The target is a bacterial HEPN domain-containing protein.

Target sequence: MDNKVEYWFSIADYDFETAKAMLETKRYLYVGFMCHQTIEKALKAIIARDCADGELPPKTHDLTKLSIRAKLIDIMSDEQQDFIEELNPLNIEARYPEYKERIAQTLDSEVGQTLIKRTEGLLCWIKEQL

Starting nanobody, numbered sequentially along the chain: QVQLQESGGGLVQAGGSLRLSCAASERDFNITSMGWFRQGPGKEREFAAAIRLKRGSTYYADSVKGRFTISRDNDKNTVYLQMNSLKPDDTAVYYCAAALLVFLLRDGQSDNNFYWGQGTQVTVSS

Predicted starting complex, target first:
């Protein structure tokens, strides 16, 4: 396995463990954020495999664009593509406080558990595409 | 706040058809899907159909699959439910719903995360 690919997957795995920790401590806003980050980094791992030495994956946080760059979008199921679109709004880092508050109000333990389960499934699937 | 207004309900004989409409009062780009739940007499509200506003992917409860078709007109902020081959068991109040996030106008989701319409009655006589 390429060291660049291993690096990106290792930090995707770290973010996924962080998402689970946030669920256990009832930090549901950050469950959503860390699930988004997990998939972003997993897609960047796939893109990095095909990058020239010293080239970095795109800086975008848009998971649909990253899935296209990874050449995975056309083999994703409809459910996987829908989940990608579901995760995009959960990248709260660059959002206004009112948006963050609206997202926080829509997230609870049940939603957080569903996010974790679906994120794990998609993460494992992305790893299989190496 | 987004408000949802249903229309198109009514009385129909078994085997007939109805088309429901749900118009959103404004476009909210964070709403990812819209759809329909229904609540029959003495029953809990259940999922019927949903559509992804961006991709147009559709989802149906098993009880309506093949008979109901959901569609959208994004220019009008409106979704439609074409209900064919109606049965008396389809008698219910039909509620339009919109998900602010991913969840996912599907079974097992908390409805606290949705915008809801007021409901429209559909009655199917035998």
């Amino acid at each position: 396995m390429d060291n660049k690919v291993e690096y990106w997957f290792s930090i995707a795995d770290y973010d996924f463990e962080t998402a689970k920790a946030m669920l256990e401590t009832k930090r549901y806003l950050y469950v959503g954020f860390m699930c988004h980050q997990t998939i972003e980094k997993a897609l960047k791992a796939i893109i990095a495999r095909d990058c020239a030495d010293g080239e970095l994956p795109p800086k975008t946080h848009d998971l649909t664009k990253l899935s296209i760059r990874a050449k995975l979008i056309d083999i994703m199921s409809d459910e996987q593509q829908d989940f990608i679109e579901e995760l995009n709004p959960l990248n709260i880092e660059a959002r206004y406080p009112e948006y963050k508050e609206r997202i926080a109000q829509t997230l609870d333990s049940e939603v957080g558990q569903t996010l974790i389960k679906r994120t794990e499934g998609l993460l494992c699937w992305i790893k299989e595409q190496l | 706040q987004v408000q949802l207004q249903e229309s198109g309900g009514g009385l129909v004989q078994a085997g007939g058809s109805l088309r429901l409409s749900c118009a959103a009062s404004e476009r909210d780009f964070n709403i990812t899907s819209m759809g329909w739940f229904r609540q029959g007499p003495g029953k809990e509200r259940e999922f019927a159909a949903a559509i992804r506003l961006k991709r147009g992917s559709t989802y149906y409860a098993d009880s309506v699959k093949g008979r109901f078709t959901i569609s959208r007109d994004n220019d009008k902020n409106t979704v439609y439910l074409q209900m064919n081959s109606l049965k008396p068991d389809d008698t219910a109040v039909y509620y339009c719903a919109a998900a602010l996030l991913v969840f996912l106008l599907r079974d097992g989701q908390s409805d606290n995360n949705f915008y809801w319409g007021q409901g429209t009655q559909v009655t199917v006589s035998s």

All structures and binding effects here are computed predictions, not experimental measurements.

## Design 1: L101V

L101V, in the binder's CDR3, weakens the modelled interaction. L101 rests against target I103 in the starting design, whereas the valine variant cannot be placed reliably. Valine is shorter and branches closer to the backbone, so it may fail to reach the target surface. The starting design remains the current lead.

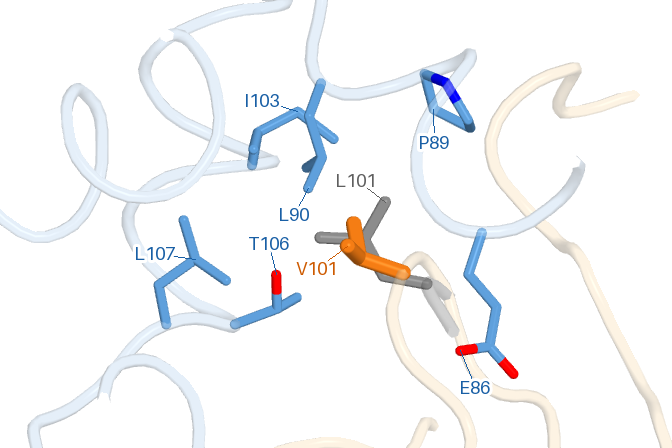
L101V near target E86, L90 and I103, with the old side chain in gray, the new one in orange and target residues in blue. Each close-up shows one of several predicted models, with close polar atoms joined by dashes; the discussion ignores those that don't recur across predictions.

## Design 2: L104S/R106K

The CDR3 pair L104S/R106K is expected to hurt binding and is dropped. Binder L104 lies against target E86, and binder R106 sits near the like charge of target R118. Serine gives up nonpolar surface, while lysine keeps the potentially repulsive charge. The variant's binding geometry is uncertain, and either replacement could be responsible.

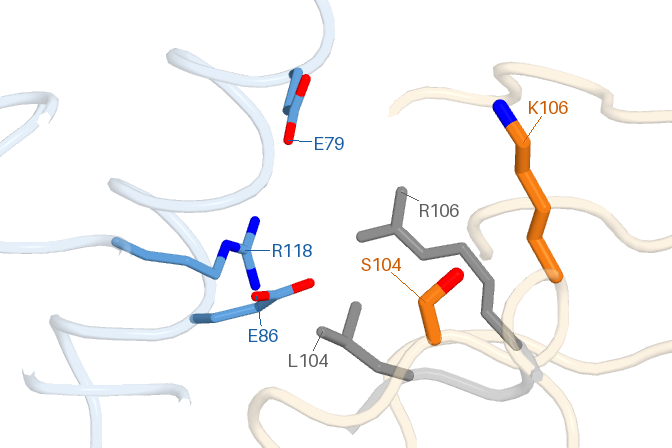
L104S/R106K with target E79, E86 and R118.

## Design 3: R55I/V102N

With R55I/V102N, the modelled interaction gets weaker, so the current lead stands. In CDR2, R55 forms salt bridges to target D78 and D82, hydrogen-bonds to Q81 and lies along Q81 and E85. Isoleucine cannot supply those polar side-chain bonds. In CDR3, asparagine puts an amide where V102 meets target E86. Both changes are plausible costs, but no dependable structure emerges and their effects are not separated.

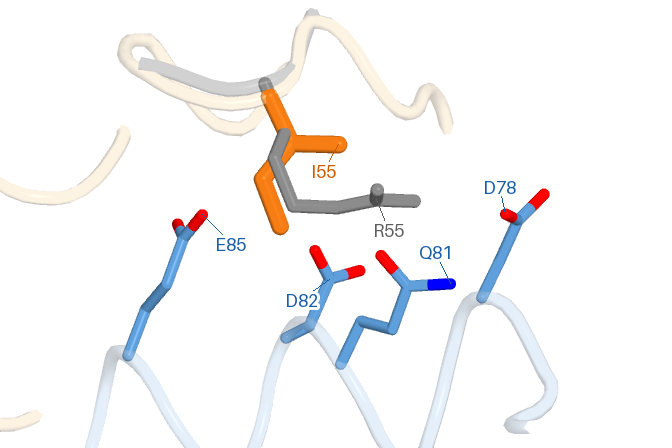
R55I laid onto the earlier design's pose, beside target D78, Q81, D82 and E85.

## Design 4: G108D/S110G

G108D/S110G, in CDR3, gives a weaker modelled interaction and is not kept. Binder G108 only grazes target E110, and binder S110 has no consistent partner. Aspartate might be repelled by that glutamate, and moving a glycine could alter the loop's shape, though the variant's placement is too uncertain to support either idea.

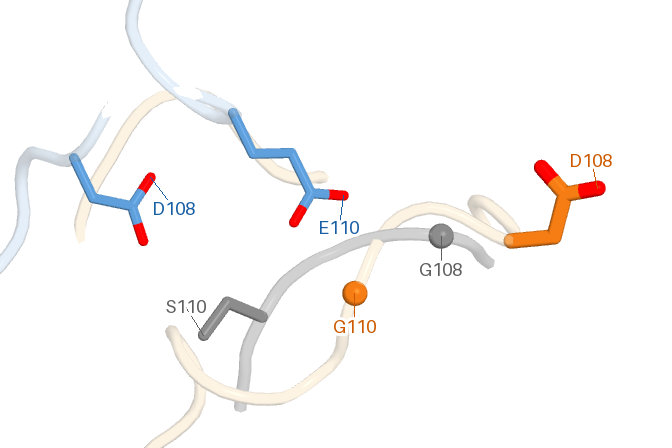
Binder replacements G108D/S110G beside target D108 and E110.

## Design 5: K54Q

K54Q is expected to hurt binding, leaving the current lead in place. This CDR2 lysine lies against target E85, and the glutamine variant has no well-defined bound position. Glutamine may fit that spot less well, but the contacts do not show why.

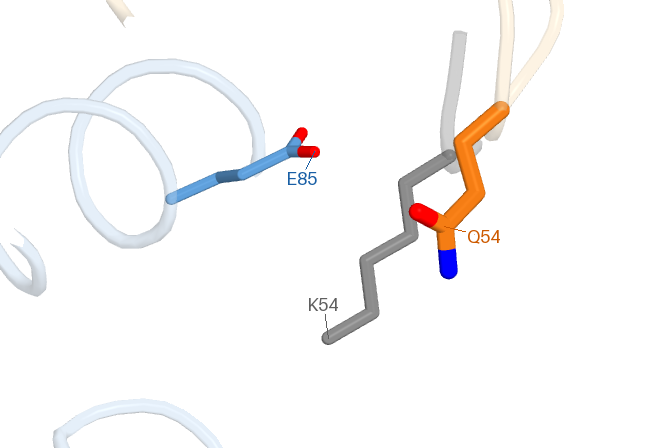
K54Q next to target E85.

## Design 6: K54R

K54R also makes the modelled interaction weaker and is set aside. Arginine preserves the positive charge that lysine holds near target E85, yet the resulting complex is uncertain. Charge alone therefore seems not to decide what suits binder position 54, and side-chain shape may matter.

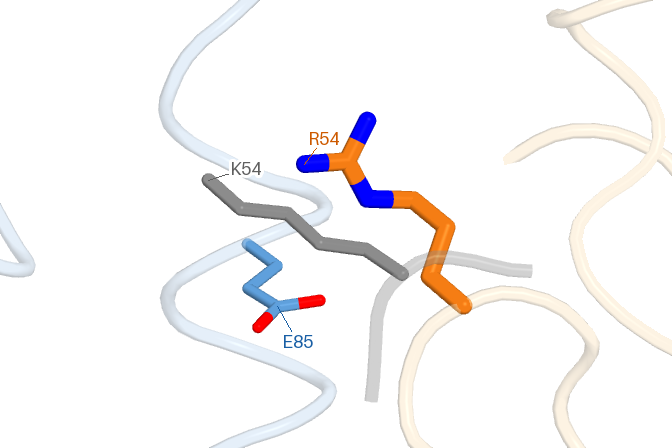
K54R next to target E85.

## Design 7: R52L

R52L, in CDR2, strengthens the modelled interaction and becomes the current lead. Arginine contacts target D82 and E86 and forms a salt bridge with E86, while leucine keeps only the contact with D82.

Losing a salt bridge need not be a net cost. A charged group must shed water to enter an interface, and a long side chain loses freedom when fixed there. The compact leucine may avoid those penalties or leave more room around target E86.

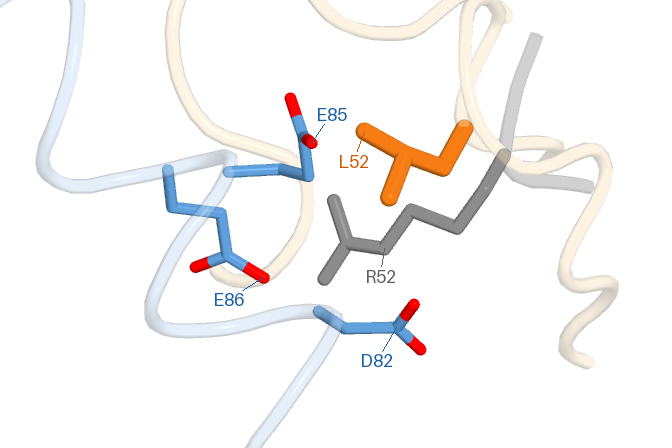
R52L with target D82, E85 and E86.

## Design 8: K54I/L104V

Adding K54I/L104V is expected to help binding, and both replacements join R52L in the current lead. Binder K54, which has a salt bridge to target E85 in the R52L background, gives way to an isoleucine that still touches E85 and makes a backbone hydrogen bond with it. In CDR3, valine retains the contact that L104 now has with target V111.

The binder also shifts: its T32 and L100 meet target P89, and its R55 gains a backbone hydrogen bond to target E85. This broader fit may outweigh the lost salt bridge, although neither replacement can be credited alone.

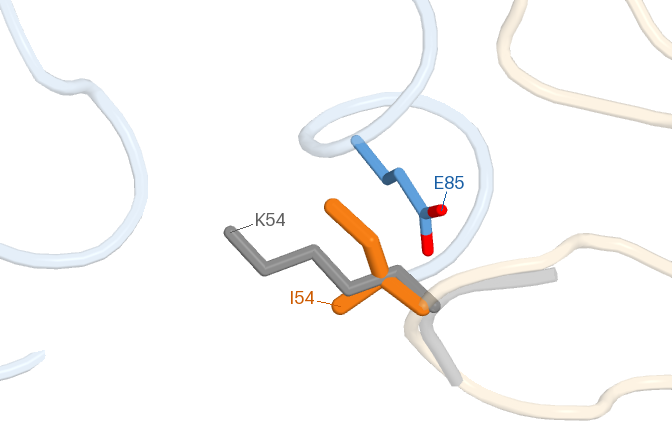
K54I beside target E85.

## Design 9: L101V/L105D

The modelled interaction gets much weaker with L101V/L105D, and the pair is discarded. In the current lead, binder L101 sits against target E86, while binder L105 makes no lasting contact. The variant cannot be positioned with confidence. Shortening L101 may cost packing, and aspartate adds negative charge to a loop facing an acidic surface.

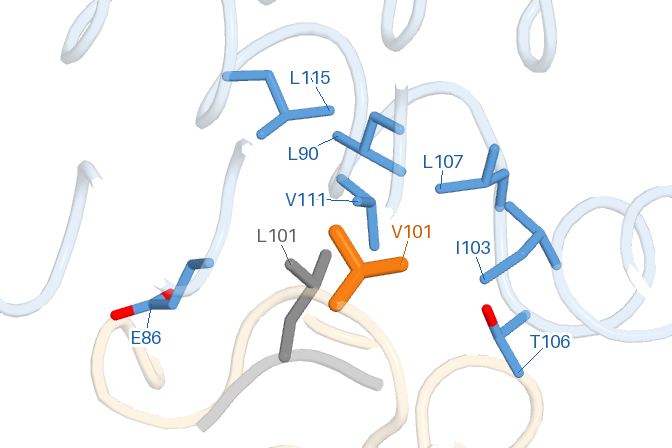
L101V among target E86, L90, I103 and L107.

## Design 10: F29P/N112R

F29P/N112R leaves the modelled interaction essentially unchanged, so neither replacement is carried forward. In CDR3, N112 hydrogen-bonds to target D108. Arginine instead forms a salt bridge there, touches target T106 and adds a backbone hydrogen bond to it. In CDR1, F29 brushes target P89 and Y99, whereas proline brushes target R95.

Elsewhere, binder N30 gains a hydrogen bond to target R95, but binder V102 and F103 lose their backbone hydrogen bonds to target E86. The gains and losses appear to cancel.

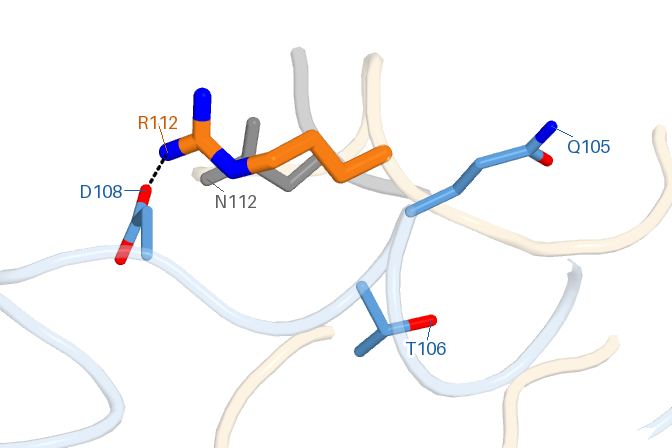
N112R with target Q105, T106 and D108.

## Design 11: L100D

L100D is expected to hurt binding severely and is not adopted. This CDR3 leucine nestles among target P89, L90, I103 and T106, and with aspartate no reliable complex is predicted. The patch is largely nonpolar, so the replacement probably both removes hydrophobic packing and introduces a charge that is costly to bury.

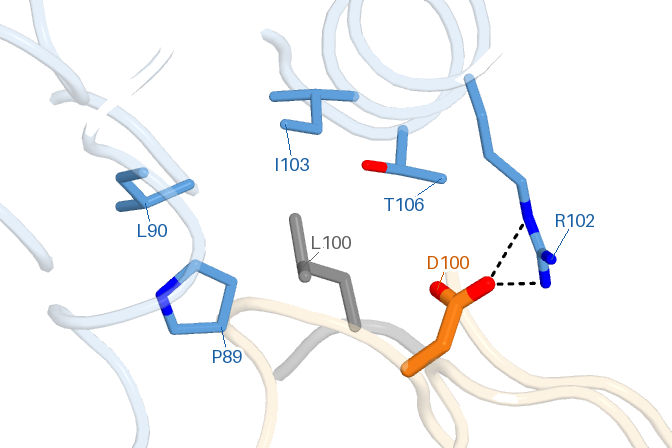
L100D among target P89, L90, I103 and T106.

## Design 12: F29P/L52R

Combining F29P with L52R greatly weakens the modelled interaction, and the current lead is retained. Binder F29 only skims target P89 and Y99, while binder L52 lies against target D82 and E85. The new contacts are unresolved. Restoring arginine is the likelier cause, since design 7 favors leucine in a direct comparison, but proline may contribute.

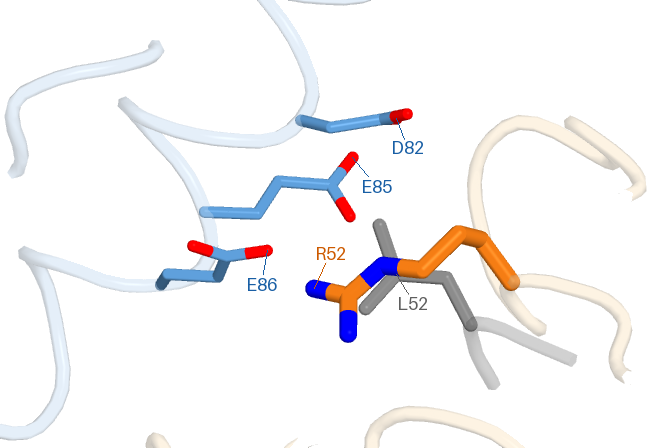
L52R near target D82, E85 and E86.

## Design 13: T32N/L52K

T32N/L52K yields a far weaker modelled interaction and is dropped. In CDR1, threonine's contact with target P89 gives way to a glancing one between asparagine and target E86. Lysine at binder position 52 keeps target D82, loses E85 and forms a salt bridge with E86.

The binder moves, bringing its L101 onto target I103 and its F103 onto target T106. However, binder I54 and R55 lose their backbone hydrogen bonds to target E85, and R55 no longer rests against target D82. The new salt bridge apparently cannot repay this disruption, which could stem from either replacement.

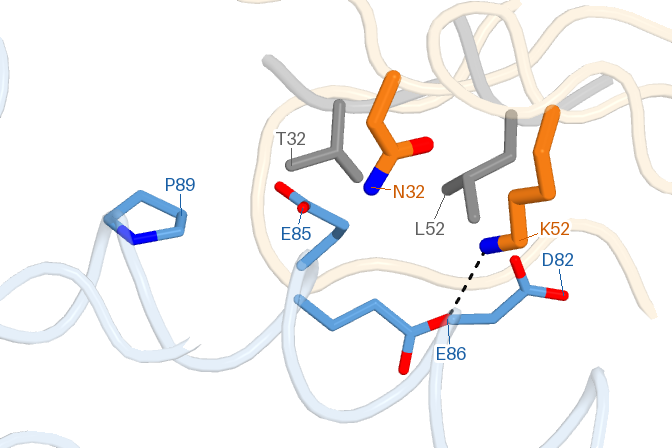
T32N/L52K with target D82, E85, E86 and P89.

## Design 14: L101V

On its own in the current lead, L101V is expected to hurt binding greatly, so leucine stays. L101 contacts target E86, and the valine variant again lacks a trustworthy placement. This replacement is thus enough for a large predicted loss without the L105D of design 9. Together with design 1, it suggests that leucine's reach or shape matters in both binding arrangements.

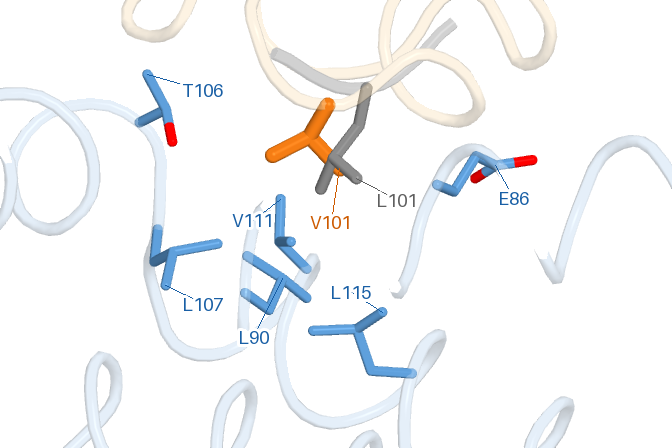
L101V with target E86, L90, V111 and L115.

## Design 15: N30L/Q109R

With N30L/Q109R the modelled interaction gets stronger, and both replacements enter the current lead. In CDR1, N30 touches only target Y99, while leucine extends to R102 and I103 as well. In CDR3, Q109 hydrogen-bonds to target E110, whereas arginine stays against E110 and forms salt bridges with both it and target D108. Wider nonpolar contact and better charge pairing could each help, but their shares are unknown.

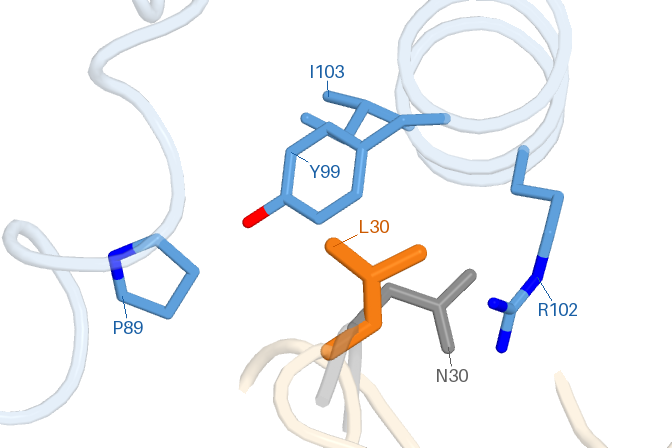
N30L beside target P89, Y99, R102 and I103.

## Design 16: F29P/L52M

F29P/L52M weakens the modelled interaction and is not kept. Binder F29 now lies against target P89, R95 and Y99, and proline retains only a faint contact with P89. Methionine at binder position 52 keeps leucine's contact with target D82 but loses E85. The backbone hydrogen bonds from binder I54 and R55 to target E85 also disappear. The lost aromatic ring, the disturbed CDR2 fit or both may explain the result.

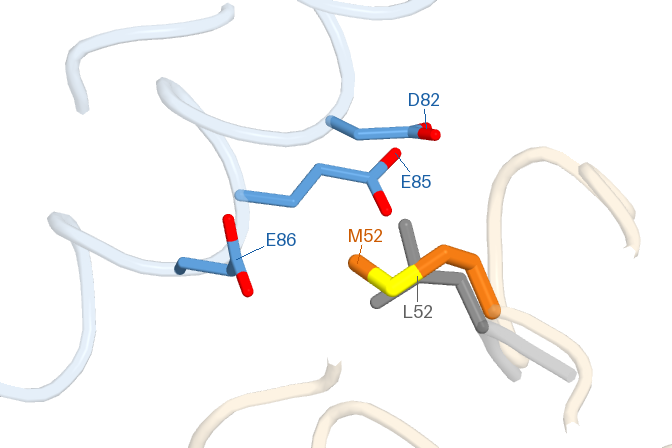
L52M with target D82, E85 and E86.

## The resulting design

The best design overall is design 15, carrying N30L/R52L/K54I/L104V/Q109R. Its modelled interaction is much stronger than that of the starting nanobody, and its interface is predicted with confidence.

Final sequence: QVQLQESGGGLVQAGGSLRLSCAASERDFLITSMGWFRQGPGKEREFAAAILLIRGSTYYADSVKGRFTISRDNDKNTVYLQMNSLKPDDTAVYYCAAALLVFVLRDGRSDNNFYWGQGTQVTVSS

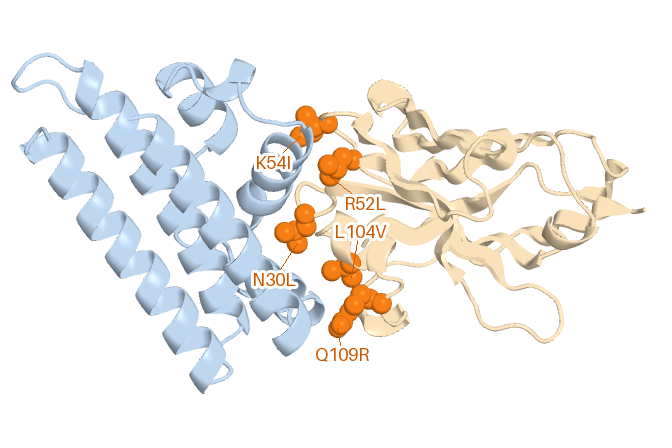
The whole final complex, with the target in pale blue, the binder in pale orange and side chains that differ from the start as orange spheres.

## What the predictions favor

In CDR1, the predictions favor nonpolar side chains at positions 29 and 30, where phenylalanine and leucine together cover target P89, R95, Y99, R102 and I103. Binder T32 adds contact with target P89, and binder D28 pairs with target R102.

In CDR2, they favor branched nonpolar residues, L52 and I54, even though the facing helix is acidic. Binder R55 supplies the salt bridges to target D78 and D82, supported by hydrogen bonds from binder S57 and Y59 to D82. Binder I54 and R55 also make backbone hydrogen bonds with target E85.

In CDR3, they favor a hydrophobic run: L100 on the target patch around P89, L90 and I103, L101 and V102 against target E86, and F103 and V104 at target V111. Backbone hydrogen bonds tie this run to E86, while a positive side chain at binder position 109 pairs with target D108 and E110.

Single replacements give the clearest support to the leucines at binder positions 52, 100 and 101, while the other preferences rest on paired replacements or contacts alone. The predictions argue against aspartate at 100, valine at 101, glutamine or arginine at 54, and a positive side chain at 52, even when it offers a salt bridge.